# A minibinder against a BlaI/MecI/CopY family regulator

The target is a BlaI/MecI/CopY family transcriptional regulator from Eubacteriales: MKGKKVHVRLTNSELAMMQLLWEAGRPLNRAEIMEIALRDPDDPLFAKNSFHVIINNLMQYQFIAAFMNNGAGRKNARRFAPMITRNEYFAQQISTTEHYTAADIPEIVAAMFKYTKGADREELLPKIEQAVRRNSK

The starting design is a 63-residue minibinder: MDVLEAAWEIAQKVKGQPNAYELAREEWEKVKAEHLRQGGSVSEEEQEQVLQVFRVHANPANQ

A model of the two together, with the target as the first chain:
Amino acid sequence: MKGKKVHVRLTNSELAMMQLLWEAGRPLNRAEIMEIALRDPDDPLFAKNSFHVIINNLMQYQFIAAFMNNGAGRKNARRFAPMITRNEYFAQQISTTEHYTAADIPEIVAAMFKYTKGADREELLPKIEQAVRRNSK
Amino acid sequence: MDVLEAAWEIAQKVKGQPNAYELAREEWEKVKAEHLRQGGSVSEEEQEQVLQVFRVHANPANQ
Repeated sequence: MKGKKVHVRLTNSELAMMQLLWEAGRPLNRAEIMEIALRDPDDPLFAKNSFHVIINNLMQYQFIAAFMNNGAGRKNARRFAPMITRNEYFAQQISTTEHYTAADIPEIVAAMFKYTKGADREELLPKIEQAVRRNSK
Repeated sequence: MDVLEAAWEIAQKVKGQPNAYELAREEWEKVKAEHLRQGGSVSEEEQEQVLQVFRVHANPANQ
């Protein structure tokens, strides 16, 4: 498909890597990532030998990028960070679904209020409009 | 020029400030203008990658 707007659904391990990187708040190298992923040896986030496959796939999808800005002497040390926010990922999953159109947006938003306990419409509706206007630039 | 490394450096300089995203964009325009003055170019894809670095890493609302 031209434009490369193909629906990308992550495996459980790929999503676990993204959650790890979103929570980190900074770029992490392999050692830092694996320390977090294997912190509970009885419940790893993903298998130790899956690191390279997961990273390579996420880089191919452009969901993460490698950054080398760690100063002198570390030319080949790679640190990885997200290139998509968690909210952008969820919106992408919805918007690349077959038959999706822009006309679906109001009903999807309405459904989010239905399923979100404690969602205050009067508080959130102005913030939604503000966010939409900010992102249109 | 490596646009991702340049964008990352800018994001770190403005991180934590009010309106960090807009500050990052302003600094990027200066860097881009100098690059263009030196005979370089920035593709549309490179420009979008730079902005995405700022959205993800310079804008606290997206953490």

The site runs across the target's strands and neighbouring loops, offering both nonpolar side chains and exposed backbone. From the binder's helix 1, Trp8 lies against target Pro27, Phe67 and Asn69, while Glu5 hydrogen-bonds to the backbone of target Met68 and Asn69. From helix 3, Gln52, Val53, Val56 and His57 cover the target's stretch from Pro82 to Thr85.

All structures and effects described here come from computational predictions of the interface, and none has been measured. Each mutant is made from the best design so far, the working design, and compared with it.

## Helix 3 and the tail

The first edit is H57Y. In the starting design, binder His57 rests on target Pro82 and hydrogen-bonds to its backbone. Should the binder carry H57Y, its affinity for the target is predicted to rise. Tyr57 leaves Pro82 for target Gly25, Arg26, Pro27 and Ala81. Binder Gln49 picks up target Met83, while Val53 loses that residue and Val56 loses both it and Ile84. The larger ring probably covers enough new surface to repay the lost hydrogen bond. H57Y enters the working design.

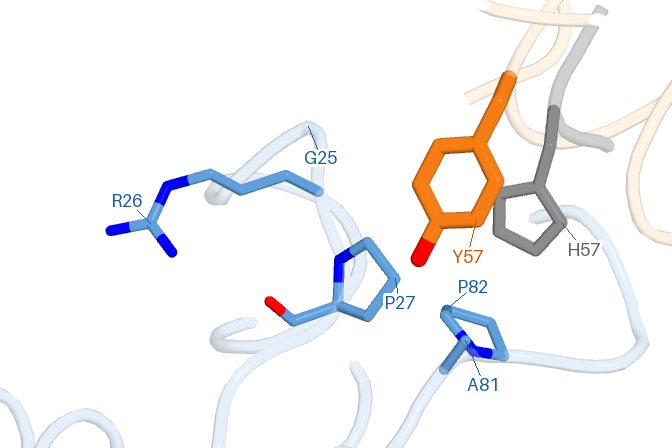
H57Y beside target Gly25, Arg26, Pro27, Ala81 and Pro82, with the old side chain gray, the new one orange and target residues blue. Here and below, any dashes link polar atoms that lie close in one sampled model; the text goes by what most predictions agree on, which may be fewer bonds.

N62T changes an asparagine in the binder's tail that leans on target Thr85. The N62T variant probably binds about as strongly as the working design, going by the prediction. Thr62 finds no lasting partner, which suggests that the contact with Thr85 is worth little. Asn62 stays.

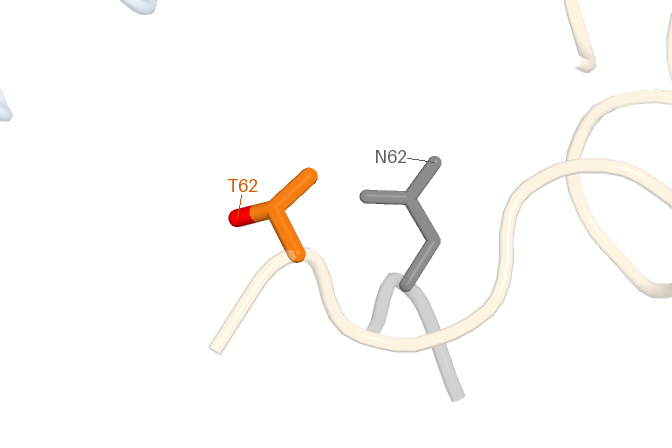
N62T, with the old binder laid onto the new pose and no target residue near enough to draw.

K13Q+Q63A alters binder Lys13, which sits in helix 1 without a regular target contact, and Gln63, which grazes target Trp22 and Gly25 from the tail. The predicted binding outlook for K13Q+Q63A is likely neutral. Neither new residue settles against the target, and there was apparently little to lose. Neither edit is kept.

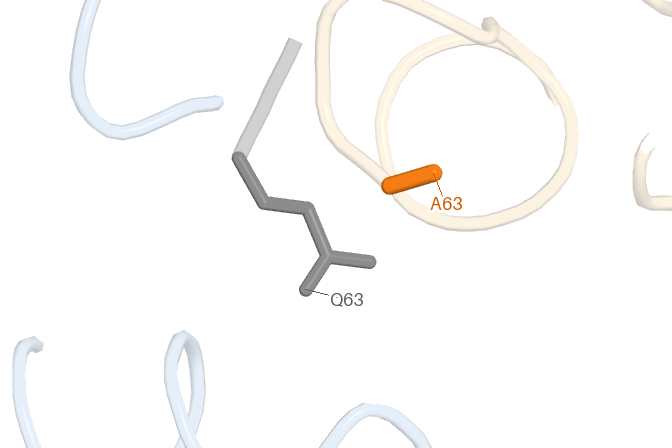
Q63A, with the old binder laid onto the new pose and no target residue in drawing range.

## Helix 1

A6I enlarges a helix 1 alanine that has no persistent contact with the target. With A6I, the computed affinity of the binder stays about where it was. Ile6 does not engage the target either, so its extra nonpolar surface presumably adds nothing to the interface. The working design keeps Ala6.

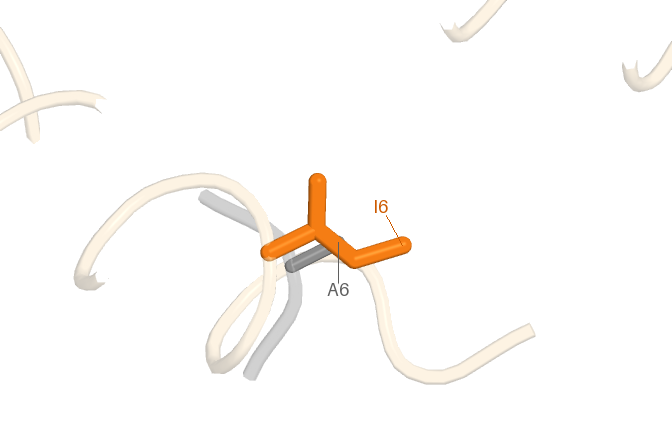
A6I, with no target residue close enough to be shown.

W8T replaces the binder tryptophan that, in the working design, lies against target Arg26, Pro27 and Phe67. It seems from the modelling that the W8T variant binds far less strongly. No reliable placement of the binder emerges, so I cannot describe new contacts. The indole spans a target loop and a strand, and threonine is probably much too small to do the same. Trp8 stays.

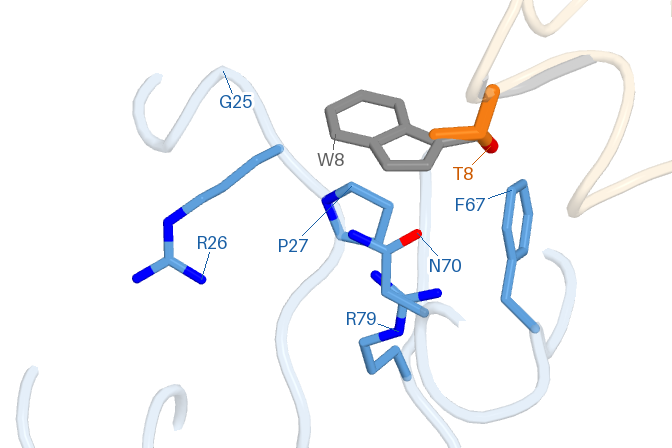
W8T laid onto the earlier design's pose, with target residues including Arg26, Pro27 and Phe67.

One helical turn away, L4Y changes the binder leucine that touches target Phe67. Should the binder carry L4Y, its affinity is expected to fall sharply. The position of this mutant on the target is uncertain. My reading is that a space suited to leucine cannot take a longer, rigid ring with a polar tip. Leu4 is retained.

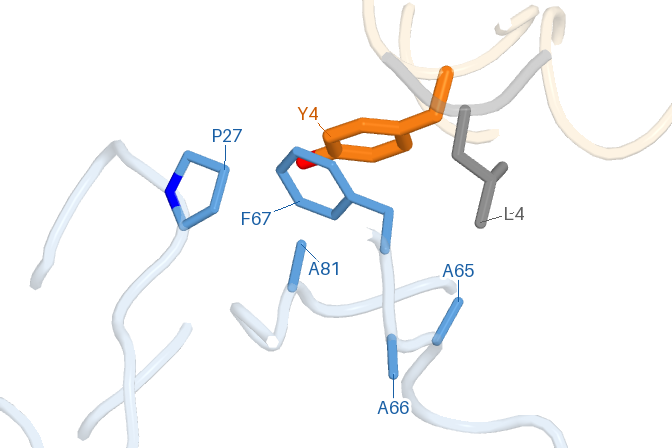
L4Y near target Pro27, Ala65, Ala66, Phe67 and Ala81.

## Helix 3 against target Pro27 and Met83

Y57K puts lysine in place of the binder tyrosine that covers target Gly25, Arg26, Pro27 and Ala81. The Y57K variant probably binds far less strongly, according to the prediction. It yields no trustworthy bound arrangement. Losing the flat ring and bringing a positive charge near target Arg26 could both contribute. The edit is dropped.

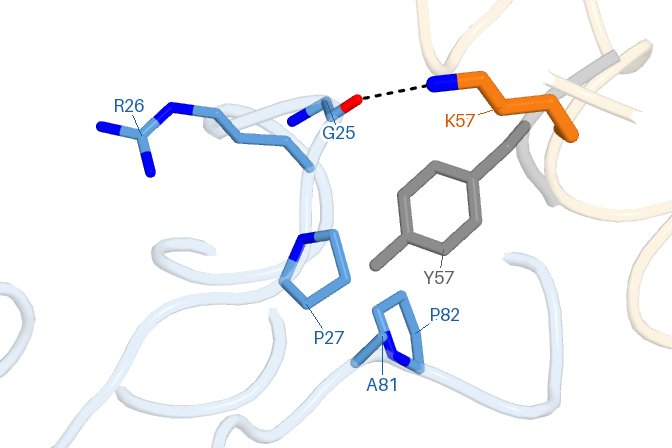
Y57K with target Gly25, Arg26, Pro27, Ala81 and Pro82.

Y57S exchanges the same ring, on the same target patch, for a small hydroxyl side chain. The computed binding outlook for Y57S is likely negative. Ser57 has no stable contact, and the binder shifts: Leu4 reaches target Met83, Trp8 reaches target Ala81, and Gln12 hydrogen-bonds to the backbone of target Gly25, while Gln49 lets go of Met83. These new contacts apparently cannot make up for the ring. Tyr57 stays.

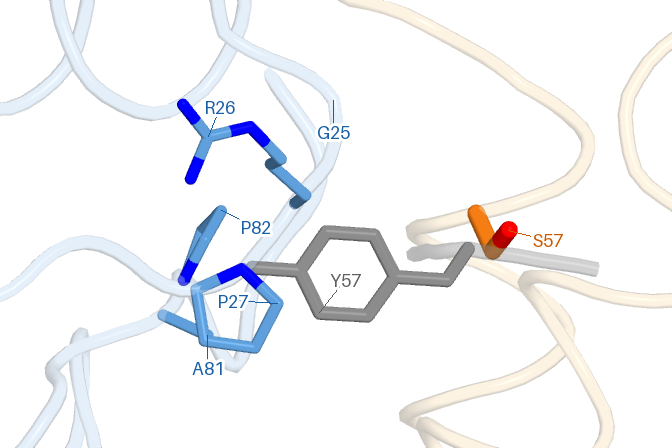
Y57S beside target Gly25, Arg26, Pro27, Ala81 and Pro82.

Earlier in helix 3, Q49T replaces the binder glutamine lying along target Met83. With Q49T, the predicted affinity falls. Thr49 only brushes Met83, although binder Leu4 gains target Ala65 and Met83, and binder Lys15 bonds to the backbone of target Gly25. A short, branched side chain probably lacks the reach needed here, and threonine also suits a helix less well. Gln49 is retained.

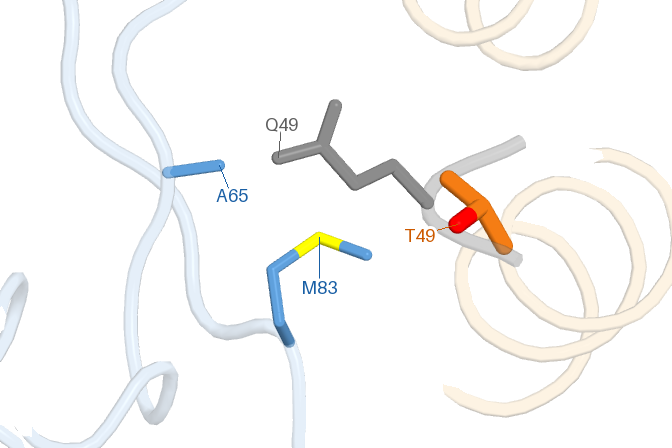
Q49T beside target Ala65 and Met83.

Q52N shortens binder Gln52, which rests on target Met83 and hydrogen-bonds both to its backbone and to target Glu88. It seems that the Q52N variant, as modelled, binds more strongly than the working design. Asn52 keeps the packing and backbone bond at Met83 but gives up Glu88. The contacts alone do not explain the gain, though a shorter amide may hold the same bond with less loss of flexibility. Q52N joins H57Y in the working design.

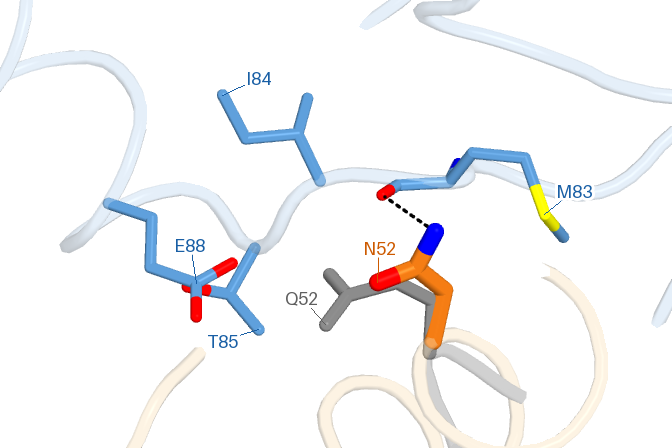
Q52N with target Met83, Ile84, Thr85 and Glu88.

Y57H restores the original histidine, now alongside Asn52, removing the tyrosine from target Gly25, Arg26, Pro27 and Ala81. Should the binder carry Y57H, its affinity is predicted to fall. His57 recovers its packing and backbone bond at target Pro82, binder Val53 returns to target Met83, and binder Arg55 forms a salt bridge with target Glu88. Asn52, however, loses its hold on Met83, suggesting that position 57 influences how the rest of the helix sits. Tyr57 stays.

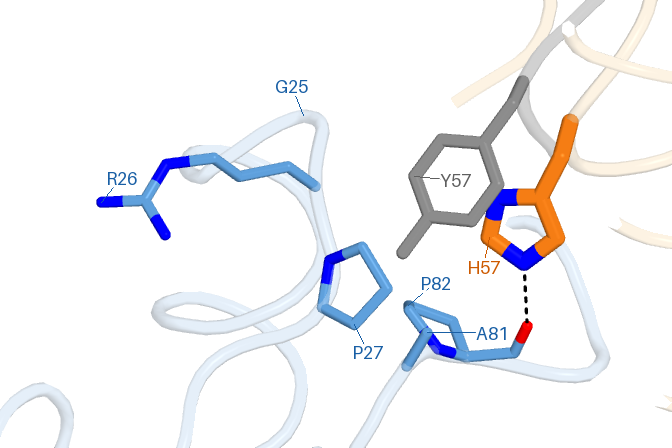
Y57H among target Gly25, Arg26, Pro27, Ala81 and Pro82.

N52L swaps the binder asparagine that touches target Met83 and bonds to its backbone for a nonpolar residue of similar size. The N52L variant probably binds much less strongly, by the computed result. Its placement is too uncertain to read contacts from. Glutamine and asparagine both make that hydrogen bond and a leucine side chain cannot, so the polar group looks important. Asn52 is retained.

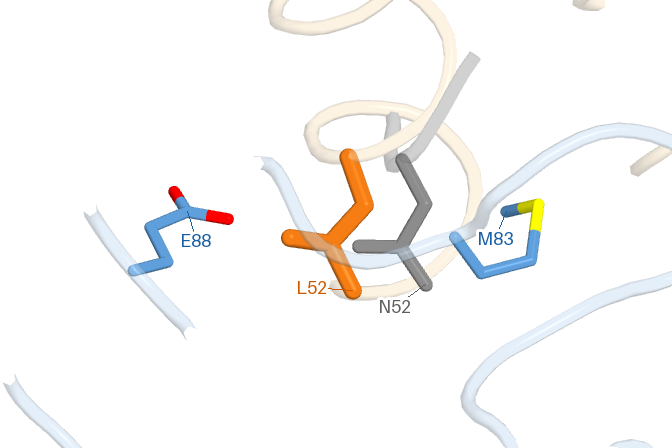
N52L beside target Met83 and Glu88.

## The binder's loops

N19R introduces a positive charge at a binder loop residue with no regular partner on the target. The predicted binding outlook for N19R is likely neutral. Despite its length, Arg19 also forms no lasting contact and presumably remains in solvent. The edit is not carried forward.

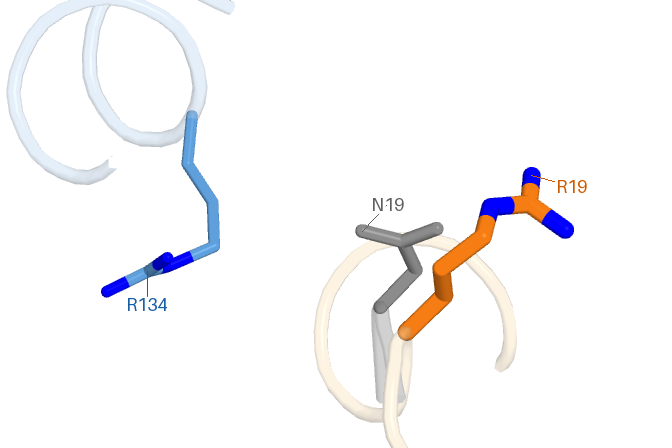
N19R with target Arg134.

E44S+Q63Y changes binder Glu44, in helix 3 and without a settled target contact, and Gln63, which now skims target Arg86 and Asn87. With E44S+Q63Y, the modelled affinity holds roughly steady. Ser44 stays unengaged, while Tyr63 lies against target Arg134 and Asn135 and bonds through its own backbone to target Thr85. Binder Asn62 moves from Thr85 to Arg134, and binder Arg55 pairs with target Glu88. Contacts made by a mobile tail may cost about as much in ordering as they return. Neither edit is kept.

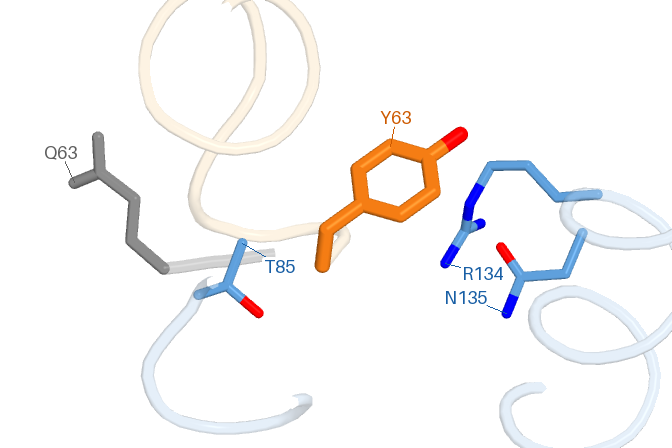
Q63Y with target Thr85, Arg134 and Asn135, the old binder laid onto the new pose.

## The C-terminal turn of helix 3

Y57M+Q63A replaces the binder's ring on target Gly25, Arg26, Pro27 and Ala81, and trims the tail glutamine that grazes target Arg86 and Asn87. It seems from the prediction that this variant binds less strongly. Met57 only brushes Gly25, and Ala63 lightly touches target Trp22 and Arg86. Binder Lys15, Arg55 and Val56 gain the target's Gly25 backbone, Glu88 and Ile84 respectively, while Asn62 loses target Thr85. The edits are not separated, but the other mutants at 57 make the missing ring the likelier cause. Both are dropped.

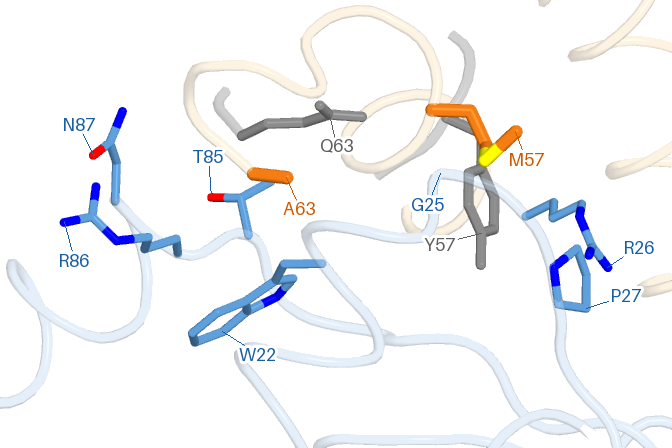
Y57M+Q63A with target Trp22, Gly25, Arg26, Pro27, Thr85, Arg86 and Asn87.

V56F enlarges the binder valine seated against target Pro82 and Thr85. Should the binder carry V56F, its computed affinity will fall steeply. No dependable complex is predicted. Helix 3 probably sits too close to the target here to make room for a phenyl ring. Val56 stays.

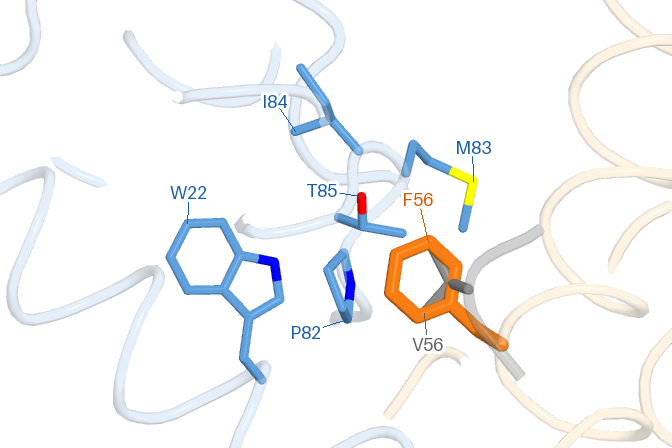
V56F with target Trp22, Pro82, Met83, Ile84 and Thr85.

E44D+Y57R shortens the binder's unengaged Glu44 and substitutes arginine for the tyrosine on target Gly25, Arg26, Pro27 and Ala81. The E44D+Y57R variant probably binds far less strongly, as modelled. Asp44 has no consistent partner and Arg57 merely skims Gly25 and Arg26, although binder Arg55 pairs with target Glu88 and Val56 adds target Met83 and Ile84. A contribution from E44D cannot be excluded, but the resemblance to Y57K suggests that a positive charge is poorly tolerated beside Arg26. Neither edit is kept.

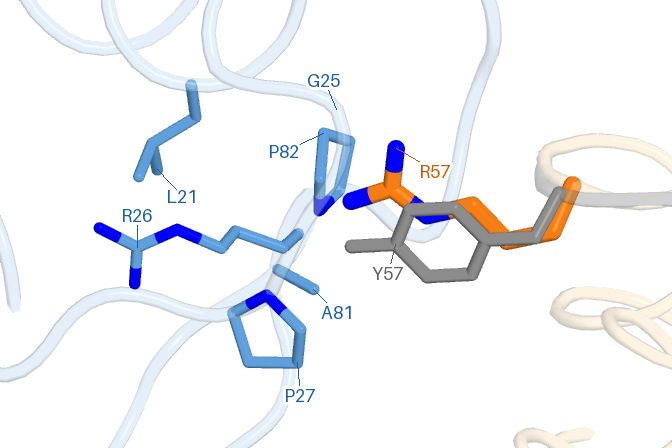
Y57R with target Leu21, Gly25, Arg26, Pro27, Ala81 and Pro82.

R55K+N59D changes binder Arg55, in light contact with target Thr85 and Glu88, and Asn59, a loop residue with no stable target contact. The predicted binding outlook for R55K+N59D is likely positive. Lys55 forms a salt bridge with Glu88, while Asp59 remains unengaged. The bridge is a tempting explanation, but Arg55 makes one in several mutants that do not improve, and Asp59 could act through overall charge or loop shape. Neither edit can take the credit alone, and both enter the working design.

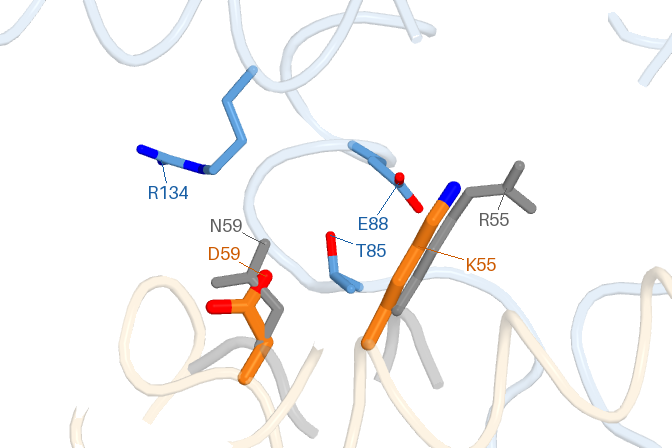
R55K+N59D with target Thr85, Glu88 and Arg134.

## The whole interface

The best design overall is H57Y+Q52N+R55K+N59D: MDVLEAAWEIAQKVKGQPNAYELAREEWEKVKAEHLRQGGSVSEEEQEQVLNVFKVYADPANQ

It is predicted to bind far more strongly than the starting design, and its interface is modelled with confidence. At the binder's N-terminal end, Asp2 touches target Met68 and bonds to its backbone, Glu5 pairs with target Arg79, and Leu4 and Trp8 share target Phe67. Helix 3 covers target Ala81 to Met83, Thr85 and Glu88, and its Tyr57 joins Trp8 on target Arg26 and Pro27.

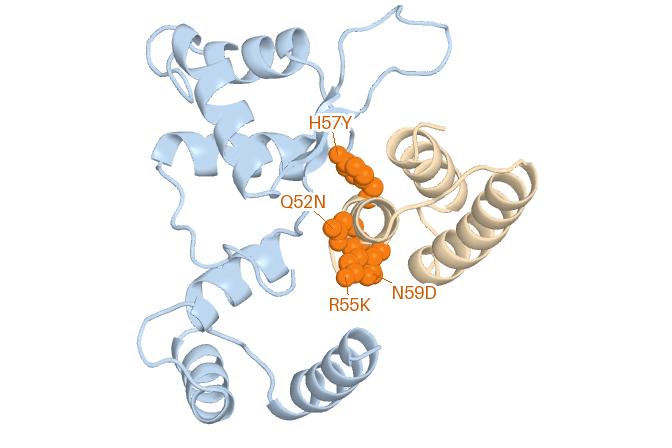
The final complex, with the target pale blue, the binder pale orange and side chains that differ from the start as orange spheres.

## What this target wants from a binder

The predictions favor large aromatic side chains against the target's loop from Gly25 to Pro27: tryptophan at binder position 8 and tyrosine at 57. At target Met83 they favor amides, with glutamine at 49 for reach and asparagine at 52 for the backbone hydrogen bond. Aliphatic residues complete the fit, leucine at 4 on target Phe67 and valine at 56 on target Pro82 and Thr85. Lysine at 55, facing target Glu88, is favored together with aspartate at 59.

They argue most strongly against bulky rings at 4 and 56, a small residue at 8, a nonpolar one at 52 and a positive charge at 57. Histidine, serine or probably methionine at 57, and threonine at 49, carry smaller predicted costs. The edits tried at binder positions 6, 13, 19, 44, 62 and 63 show no clear effect of their own, even where they add contacts.